The starting design is a 63-residue minibinder set against a tetratricopeptide repeat-containing protein from Saccharopolyspora antimicrobica. A computational model scores the predicted interfaces, so every structure and binding change here is calculated, not measured.

Target: MQLEEVLASQLQTLGPRDPDTLATRHSLIFLRGLTGDADVAITELEELLTERIAVLGPASPVTLTTRHSLAFFRGQTGDVTGAVSELETVLAAQREIRGDRHPDTLATQQDLEYWRDLN

Starting binder: KKKKFFKLSKEEKEEIVKKSLNPEELKALREIFKKRGASPMFLKIFDEIIDNFSKNFEKFKKR

Backbone model:
Amino acid sequence: MQLEEVLASQLQTLGPRDPDTLATRHSLIFLRGLTGDADVAITELEELLTERIAVLGPASPVTLTTRHSLAFFRGQTGDVTGAVSELETVLAAQREIRGDRHPDTLATQQDLEYWRDLN
Amino acid sequence: KKKKFFKLSKEEKEEIVKKSLNPEELKALREIFKKRGASPMFLKIFDEIIDNFSKNFEKFKKR
């Protein structure tokens, strides 16, 4: 029932690079980062990002979500420059794929402005 | 200078661990985060977590 049991099953039945396995990894990393050590979450998200780029490409929605998560934890740990860099990458991709007025593009722009304002 | 805009209490962290047991509880938690001023980016990430869990929860619920 817990996400950890789901991940174990997915690793055996689908393998470590299956998009569903990677999605469960993302969920676990994010929730653990919220309740525990954000620095560990950053390290694990960097690894997951590499996998998602390899499997689905750099502009896939799930790859961009991984960058959003990475930006969040980098900001939480004081790496505002790193948070801004990730969000700039996401914003550029969202503008190309969805346009400037898409709700996701606007949300990313709002978050980017928040982090820029802190510095 | 302050660098955090969203900080969880010890009790809230424990609730996240407990509420990750099913998608409906995560949805309720999402609304709490929204009321506390979680950013659109945070809420988007959390929504994708809920969707992934919902998908897999139905598969394993039948076991």
């Amino acid at each position: 029932m817990q996400l950890e049991e789901v991940l174990a099953s997915q690793l055996q039945t689908l393998g470590p690079r299956d998009p569903d396995t990677l999605a469960t990894r993302h969920s676990l990393i994010f929730l653990r980062g919220l309740t525990g050590d954000a620095d560990v979450a950053i390290t694990e998200l960097e690894e997951l990002l590499t996998e998602r780029i390899a499997v689905l490409g750099p502009a896939s929605p799930v790859t961009l979500t991984t960058r959003h998560s990475l930006a969040f934890f980098r900001g939480q740990t004081g790496d505002v420059t790193g948070a801004v860099s990730e969000l700039e990458t996401v914003l550029a991709a969202q503008r190309e794929i969805r346009g400037d007025r898409h709700p996701d593009t606007l949300a990313t722009q709002q978050d980017l402005e928040y982090w820029r304002d802190l510095n | 200078k302050k660098k955090k805009f969203f900080k969880l209490s010890k009790e809230e962290k424990e609730e996240i661990v407990k509420k990750s047991l099913n998608p409906e509880e995560l949805k309720a938690l999402r609304e709490i985060f929204k009321k506390r001023g979680a950013s659109p980016m945070f809420l988007k990430i959390f929504d994708e977590i809920i969707d992934n869990f919902s998908k897999n929860f139905e598969k394993f619920k039948k076991r």

The binder lays its third helix across the target's helices, with M41, F42, I45 and I49 on a surface formed by target F30, H68 and F72. Its first helix leans on target T35, and its N-terminal loop reaches target Q76 and Y114. Each step mutates the best design so far, the baseline.

## Step 1: I45H + I49L + N52Y

Along the third helix, I45 packs against target F30, H68 and S69, I49 against S27 and F30, and N52 hydrogen-bonds to S27. The predicted bottom line on I45→H + I49→L + N52→Y is far poorer binding. No reliable pose emerges. Reshaping both isoleucines may spoil the fit around target F30, but no single mutation can be blamed.

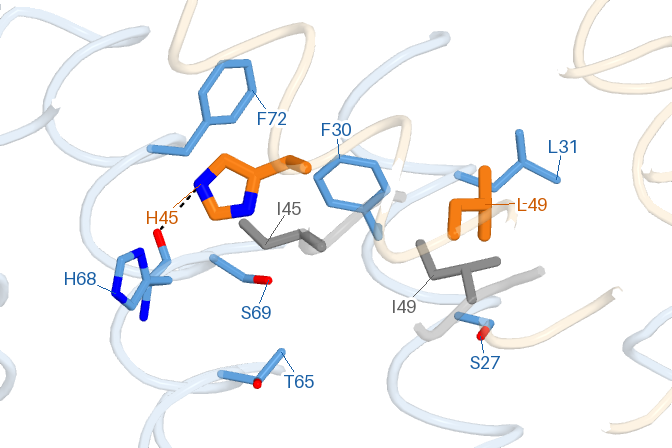
I45→H and I49→L near target F30 and S69, with old side chains gray, new ones orange and target residues blue. In every panel, a dashed line is a polar contact in that particular model; a bond that most other predictions lack is treated as absent in the text.

## Step 2: M41F

Binder M41 lies against target H68, F72, L87 and D111. Adding M41→F should leave binding about the same. The ring settles on target T65, H68 and S69, apparently trading one patch for another, and the methionine stays.

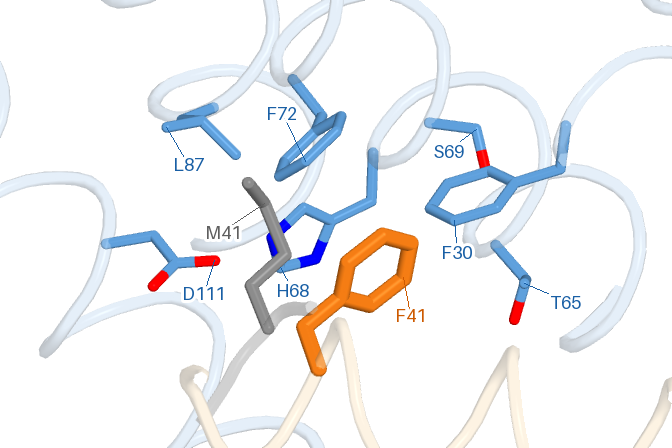
M41→F among target T65, H68, S69 and F72.

## Step 3: F53Y

Binder F53 rests on target L3. With F53→Y, the modelled association is on par with the baseline. Tyrosine keeps that packing and hydrogen-bonds to the backbone of target M1, a bond probably worth little at an exposed chain end. It is not kept.

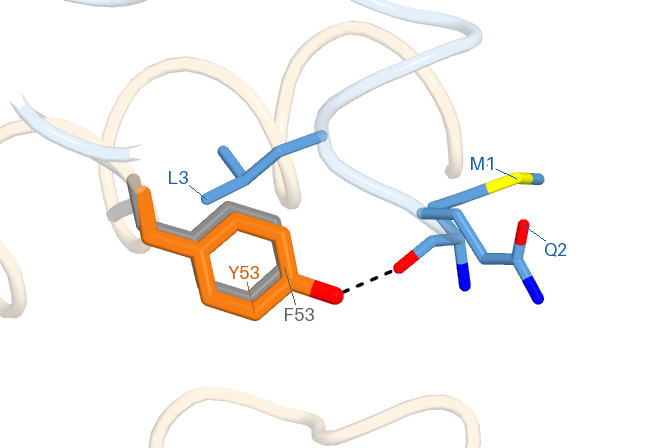
F53→Y beside target M1, Q2 and L3.

## Step 4: F5M + M41F + K55E

Binder F5 packs on target F72, Y114 and W115, M41 sits by H68, and K55 pairs with D20. For F5→M + M41→F + K55→E, the predicted verdict is neutral. M5 still reaches target Y114 and W115, F41 meets H68 and S69, and the salt bridge disappears. That bridge may be dispensable, though effects could cancel. The baseline stands.

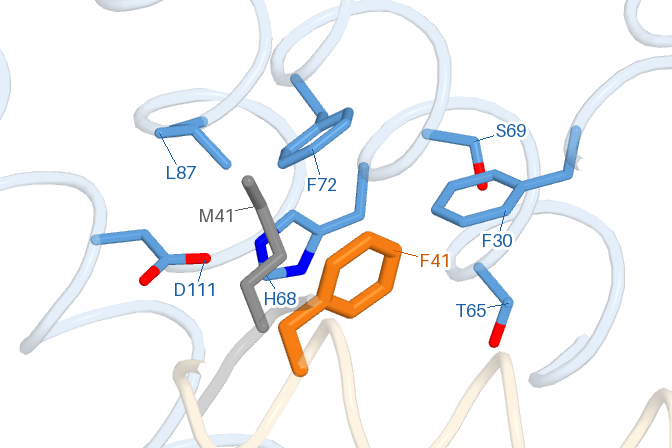
M41→F with target H68 and S69.

## Step 5: K1S + S20D + N52L

Binder K1 and S20 have no stable partners, while N52 touches target A23 and hydrogen-bonds to S27. K1→S + S20→D + N52→L comes out with improved predicted binding, and all three are carried forward. L52 packs on target L3 and T24, while S1 and D20 stay off the interface. New nonpolar packing is a plausible explanation, though the leucine is not tested alone. Binder E48 and K55 lose their polar links to the target.

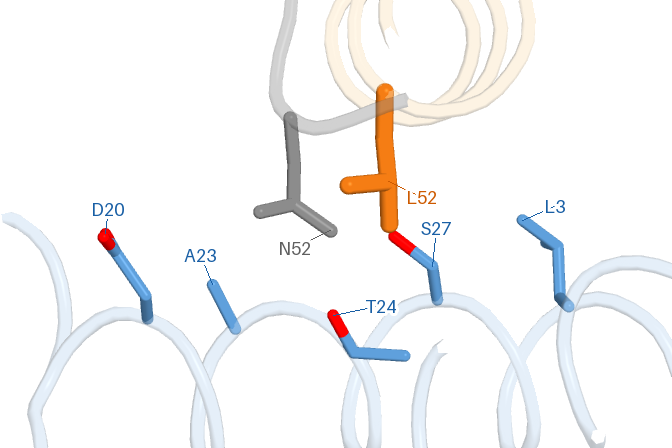
N52→L near target L3, T24 and S27.

## Step 6: M41E + E48D + F53Y

Binder M41 now contacts target H68 and A107, E48 grazes H26 and T65, and F53 covers Q2 and L3. Adding M41→E + E48→D + F53→Y should weaken binding. D48 remains marginal and Y53 keeps the same partners, but E41 lands near target D104. Repulsion between those carboxylates is the likeliest cost.

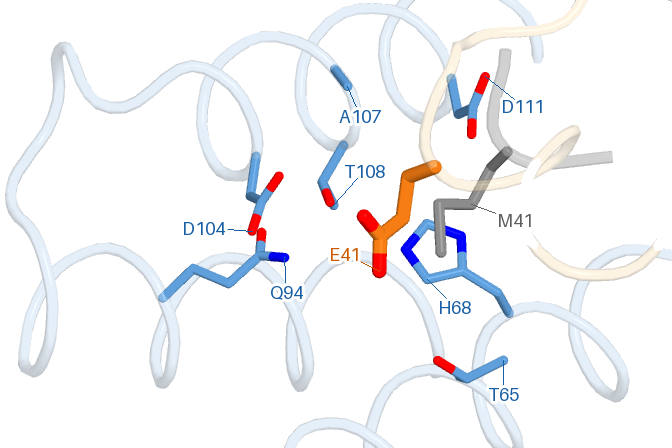
M41→E near target H68, D104 and A107.

## Step 7: K13T + K44A + F46M

Binder K13 packs on target T35, K44 forms a salt bridge with D104, and F46 brushes L31. With K13→T + K44→A + F46→M, association is predicted to be strongly disfavored. T13 touches target L34 and T35, but A44 and M46 hold nothing, and binder L8 and I16 lose their packing. The missing salt bridge may matter, as may F46's support of the binder's fold.

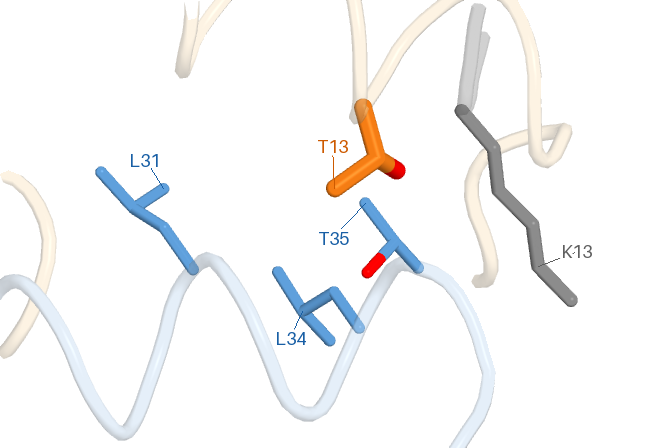
K13→T beside target L34 and T35.

## Step 8: S39R + P40Q + I45F

Binder S39 hydrogen-bonds to target D111, P40 packs on A107 and Q110, and I45 on F30, T65 and S69. The computed verdict on S39→R + P40→Q + I45→F is very unfavorable. The complex cannot be placed with confidence. Serine and proline suit the start of a helix, so losing them could unsettle it, and a ring at 45 may crowd the interface.

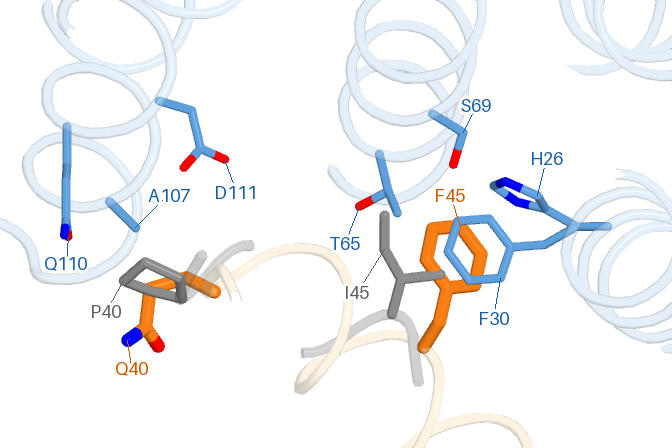
I45→F and P40→Q with target F30, S69, A107 and Q110.

## Step 9: S39A

This time only S39, the hydrogen-bond partner of target D111, changes. S39→A leaves predicted binding essentially unaffected. Alanine only skims D111, so the bond seems to contribute little. Serine is retained.

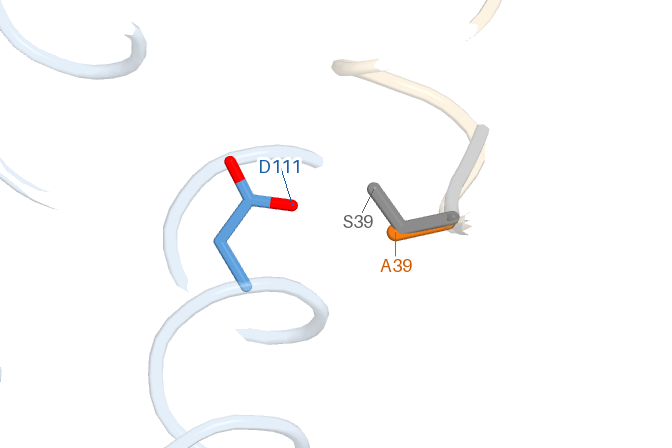
S39→A next to target D111.

## Step 10: M41F

The baseline's M41 sits on target H68 and A107. Adding M41→F here should tighten binding, and it is carried forward. The ring takes target T65, H68 and S69, while binder I45 gives up T65 and S69. This same mutation was neutral in step 2. The methionine it replaces is less engaged now, which may explain why the exchange pays.

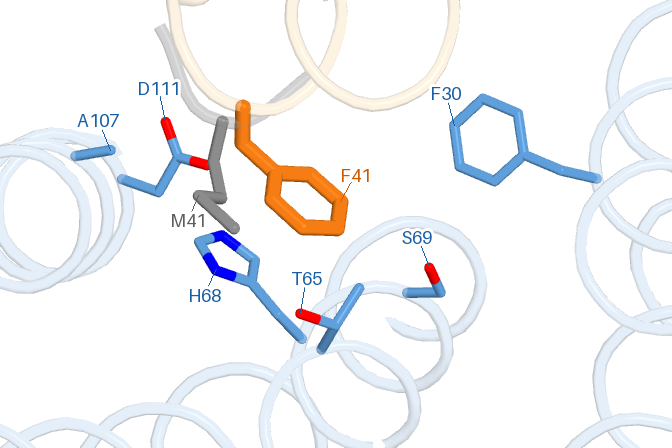
M41→F against target T65, H68 and S69.

## Step 11: L8Q + K44R + I45E

Binder L8 packs on target L34, K44 bonds to T65 and D104, and I45 lies on H26 and F30. With L8→Q + K44→R + I45→E, the modelled association is disfavored relative to the baseline. R44 keeps the salt bridge and reaches the backbone of target P103, and E45 hydrogen-bonds to H26, but Q8 lets go. The new bonds probably cannot repay lost hydrophobic packing and a charge placed against target F30.

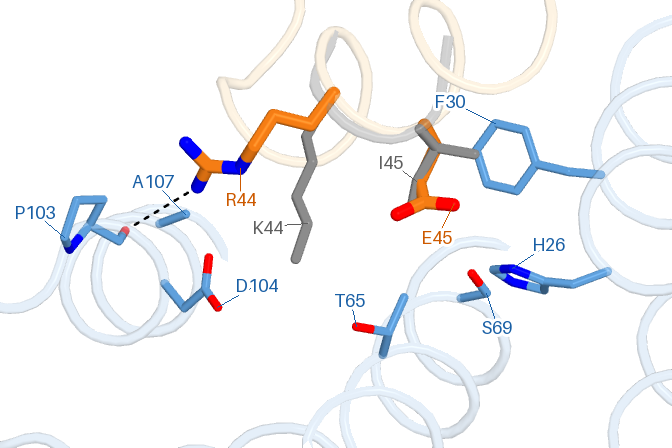
I45→E and K44→R near target H26, F30, P103 and D104.

## Step 12: F5A + V17H + K55L

Binder F5 packs on target Q76, Y114 and W115, V17 touches T35, and K55 has no lasting contact. For F5→A + V17→H + K55→L, the predicted verdict is favorable, and all three join the baseline. A5 preserves a backbone hydrogen bond to target Y114, H17 adds a hydrogen bond to T35, and L55 stays free. Binder F6 also gains a backbone bond to target Q76. The loop seems to manage without the ring at 5, though credit cannot be divided.

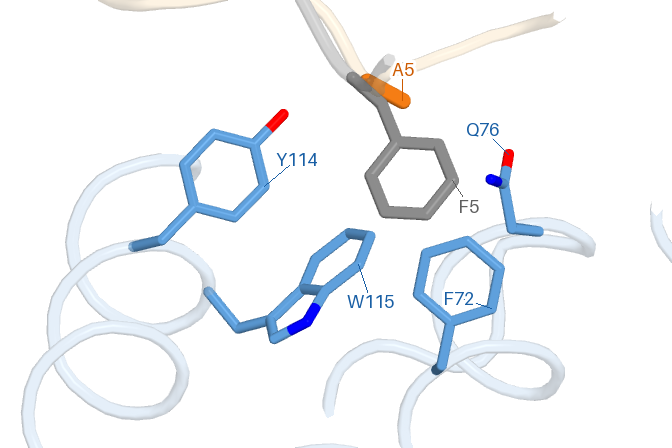
F5→A near target Q76, Y114 and W115.

## Step 13: L21M

Binder L21, in a loop, only grazes target Q2. The bottom line on L21→M is poorer predicted binding. M21 gains a backbone hydrogen bond to Q2, so the contacts do not explain the loss.

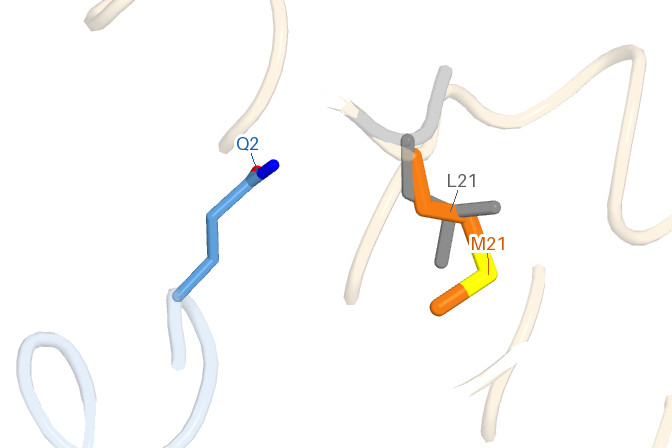
L21→M beside target Q2.

## Step 14: K4Q + K13L + F53M

Binder K4 bonds through its backbone to target Y114, K13 rests on T35, and F53 on Q2 and L3. Adding K4→Q + K13→L + F53→M should make binding much weaker. L13 and M53 keep their partners, but Q4 detaches, and binder F6, L8 and H17 all lose interactions. This suggests a broad loosening of the N-terminal region.

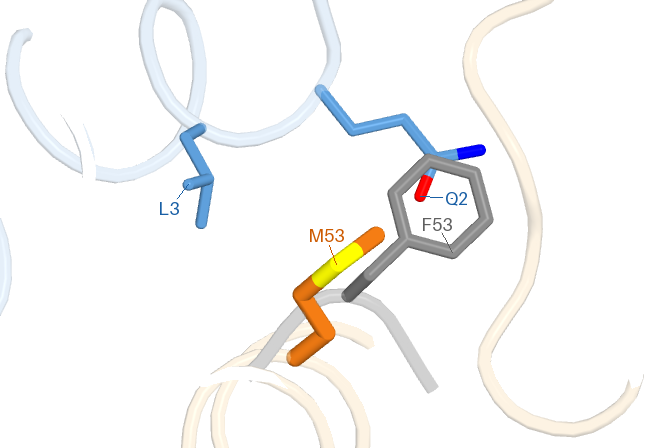
F53→M against target Q2 and L3.

## Step 15: K18A

Binder K18 sits in a loop with no steady hold on the target. With K18→A, the computed association is strongly disfavored. Alanine makes no contact either, leaving the drop unexplained by the interface. An effect on loop shape or overall charge is possible.

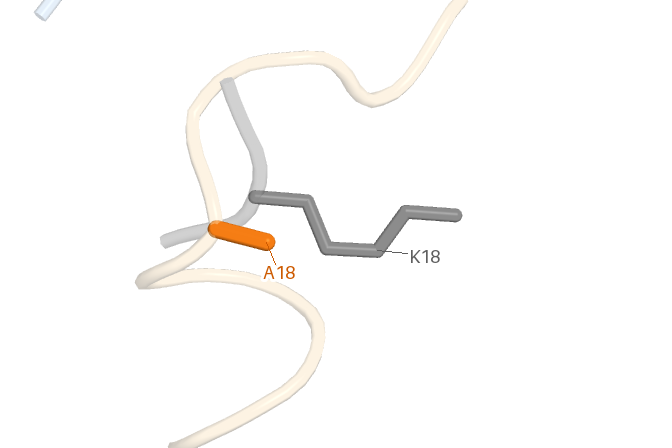
K18→A, with no target residue close enough to draw.

## Step 16: K13N + K18S + E48F

Binder K13 touches target T35, K18 is unpartnered, and E48 skims S27. The predicted verdict on K13→N + K18→S + E48→F is unfavorable. N13 stays on target T35, S18 and F48 find no partner, and binder I45 leaves target H26. Given step 15, losing K18 is a reasonable suspect.

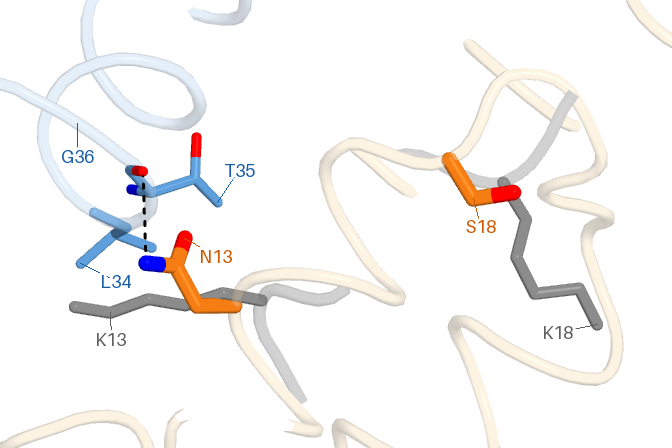
K13→N and K18→S, with target L34, T35 and G36.

## Step 17: A5M + F6A + K19G

Binder A5 and F6 make backbone bonds to target Y114 and Q76, and K19 brushes Q2. A5→M + F6→A + K19→G gives far poorer predicted binding. Both bonds vanish, along with binder K4's bond to target Y114, and M5 and G19 make only glancing contacts. Methionine at 5 was tolerated in step 4, so perhaps the F6 ring positions the loop, or glycine loosens the fold.

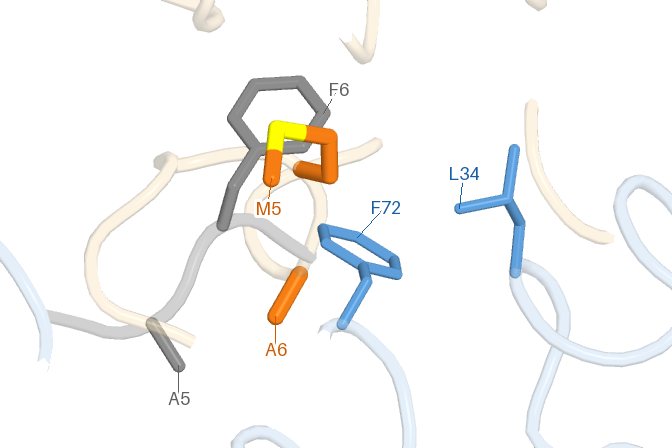
A5→M and F6→A near target L34 and F72, with the old binder laid onto the new pose.

## Step 18: N56A

Binder N56 packs on target V6. Adding N56→A should weaken binding. Alanine touches target Q2 instead and is probably too short to cover V6.

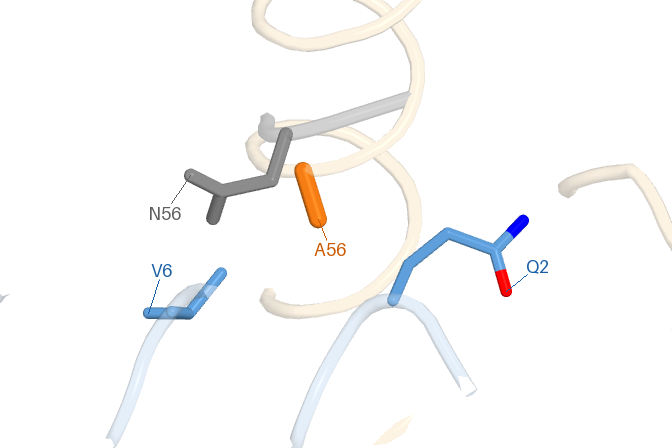
N56→A with target Q2 and V6.

## The final design

The best design is the step 12 baseline, carrying K1→S + F5→A + V17→H + S20→D + M41→F + N52→L + K55→L. Its modelled interface is confident, and it is predicted to bind far better than the start.

Final binder: SKKKAFKLSKEEKEEIHKKDLNPEELKALREIFKKRGASPFFLKIFDEIIDLFSLNFEKFKKR

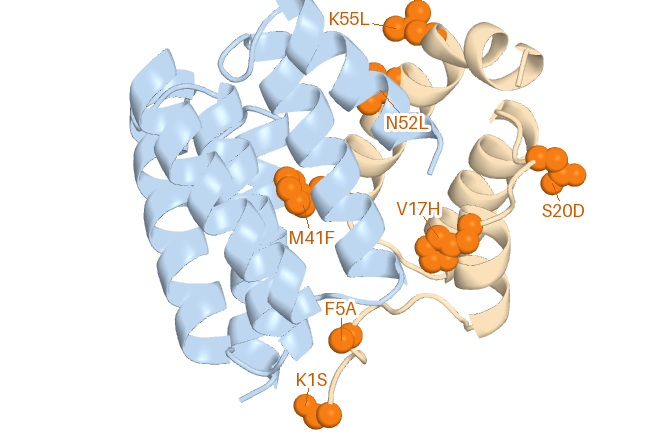
The whole final complex, target pale blue and binder pale orange, with side chains that differ from the start as orange spheres.

## What the target wants

The predictions favor a nonpolar face along the binder's third helix: F41 on target T65, H68 and S69, F42, I45 and I49 around target F30, and L52 and F53 on target L3. Beside these, they favor a positive side chain at 44 for target D104, and asparagine over alanine at 56 for target V6.

At the other end, the favored design bonds the backbone of binder residues 4 to 6 to target Y114 and Q76, and position 5 can be small. Binder L8 covers target L34, while K13, I16 and a hydrogen-bonding H17 gather around target T35.

The predictions argue against an acid at 41 and against replacing I45, F6 or K13, although that evidence comes from combined mutations. Single mutations show that K18 and L21 are best left alone despite having little or no contact with the target.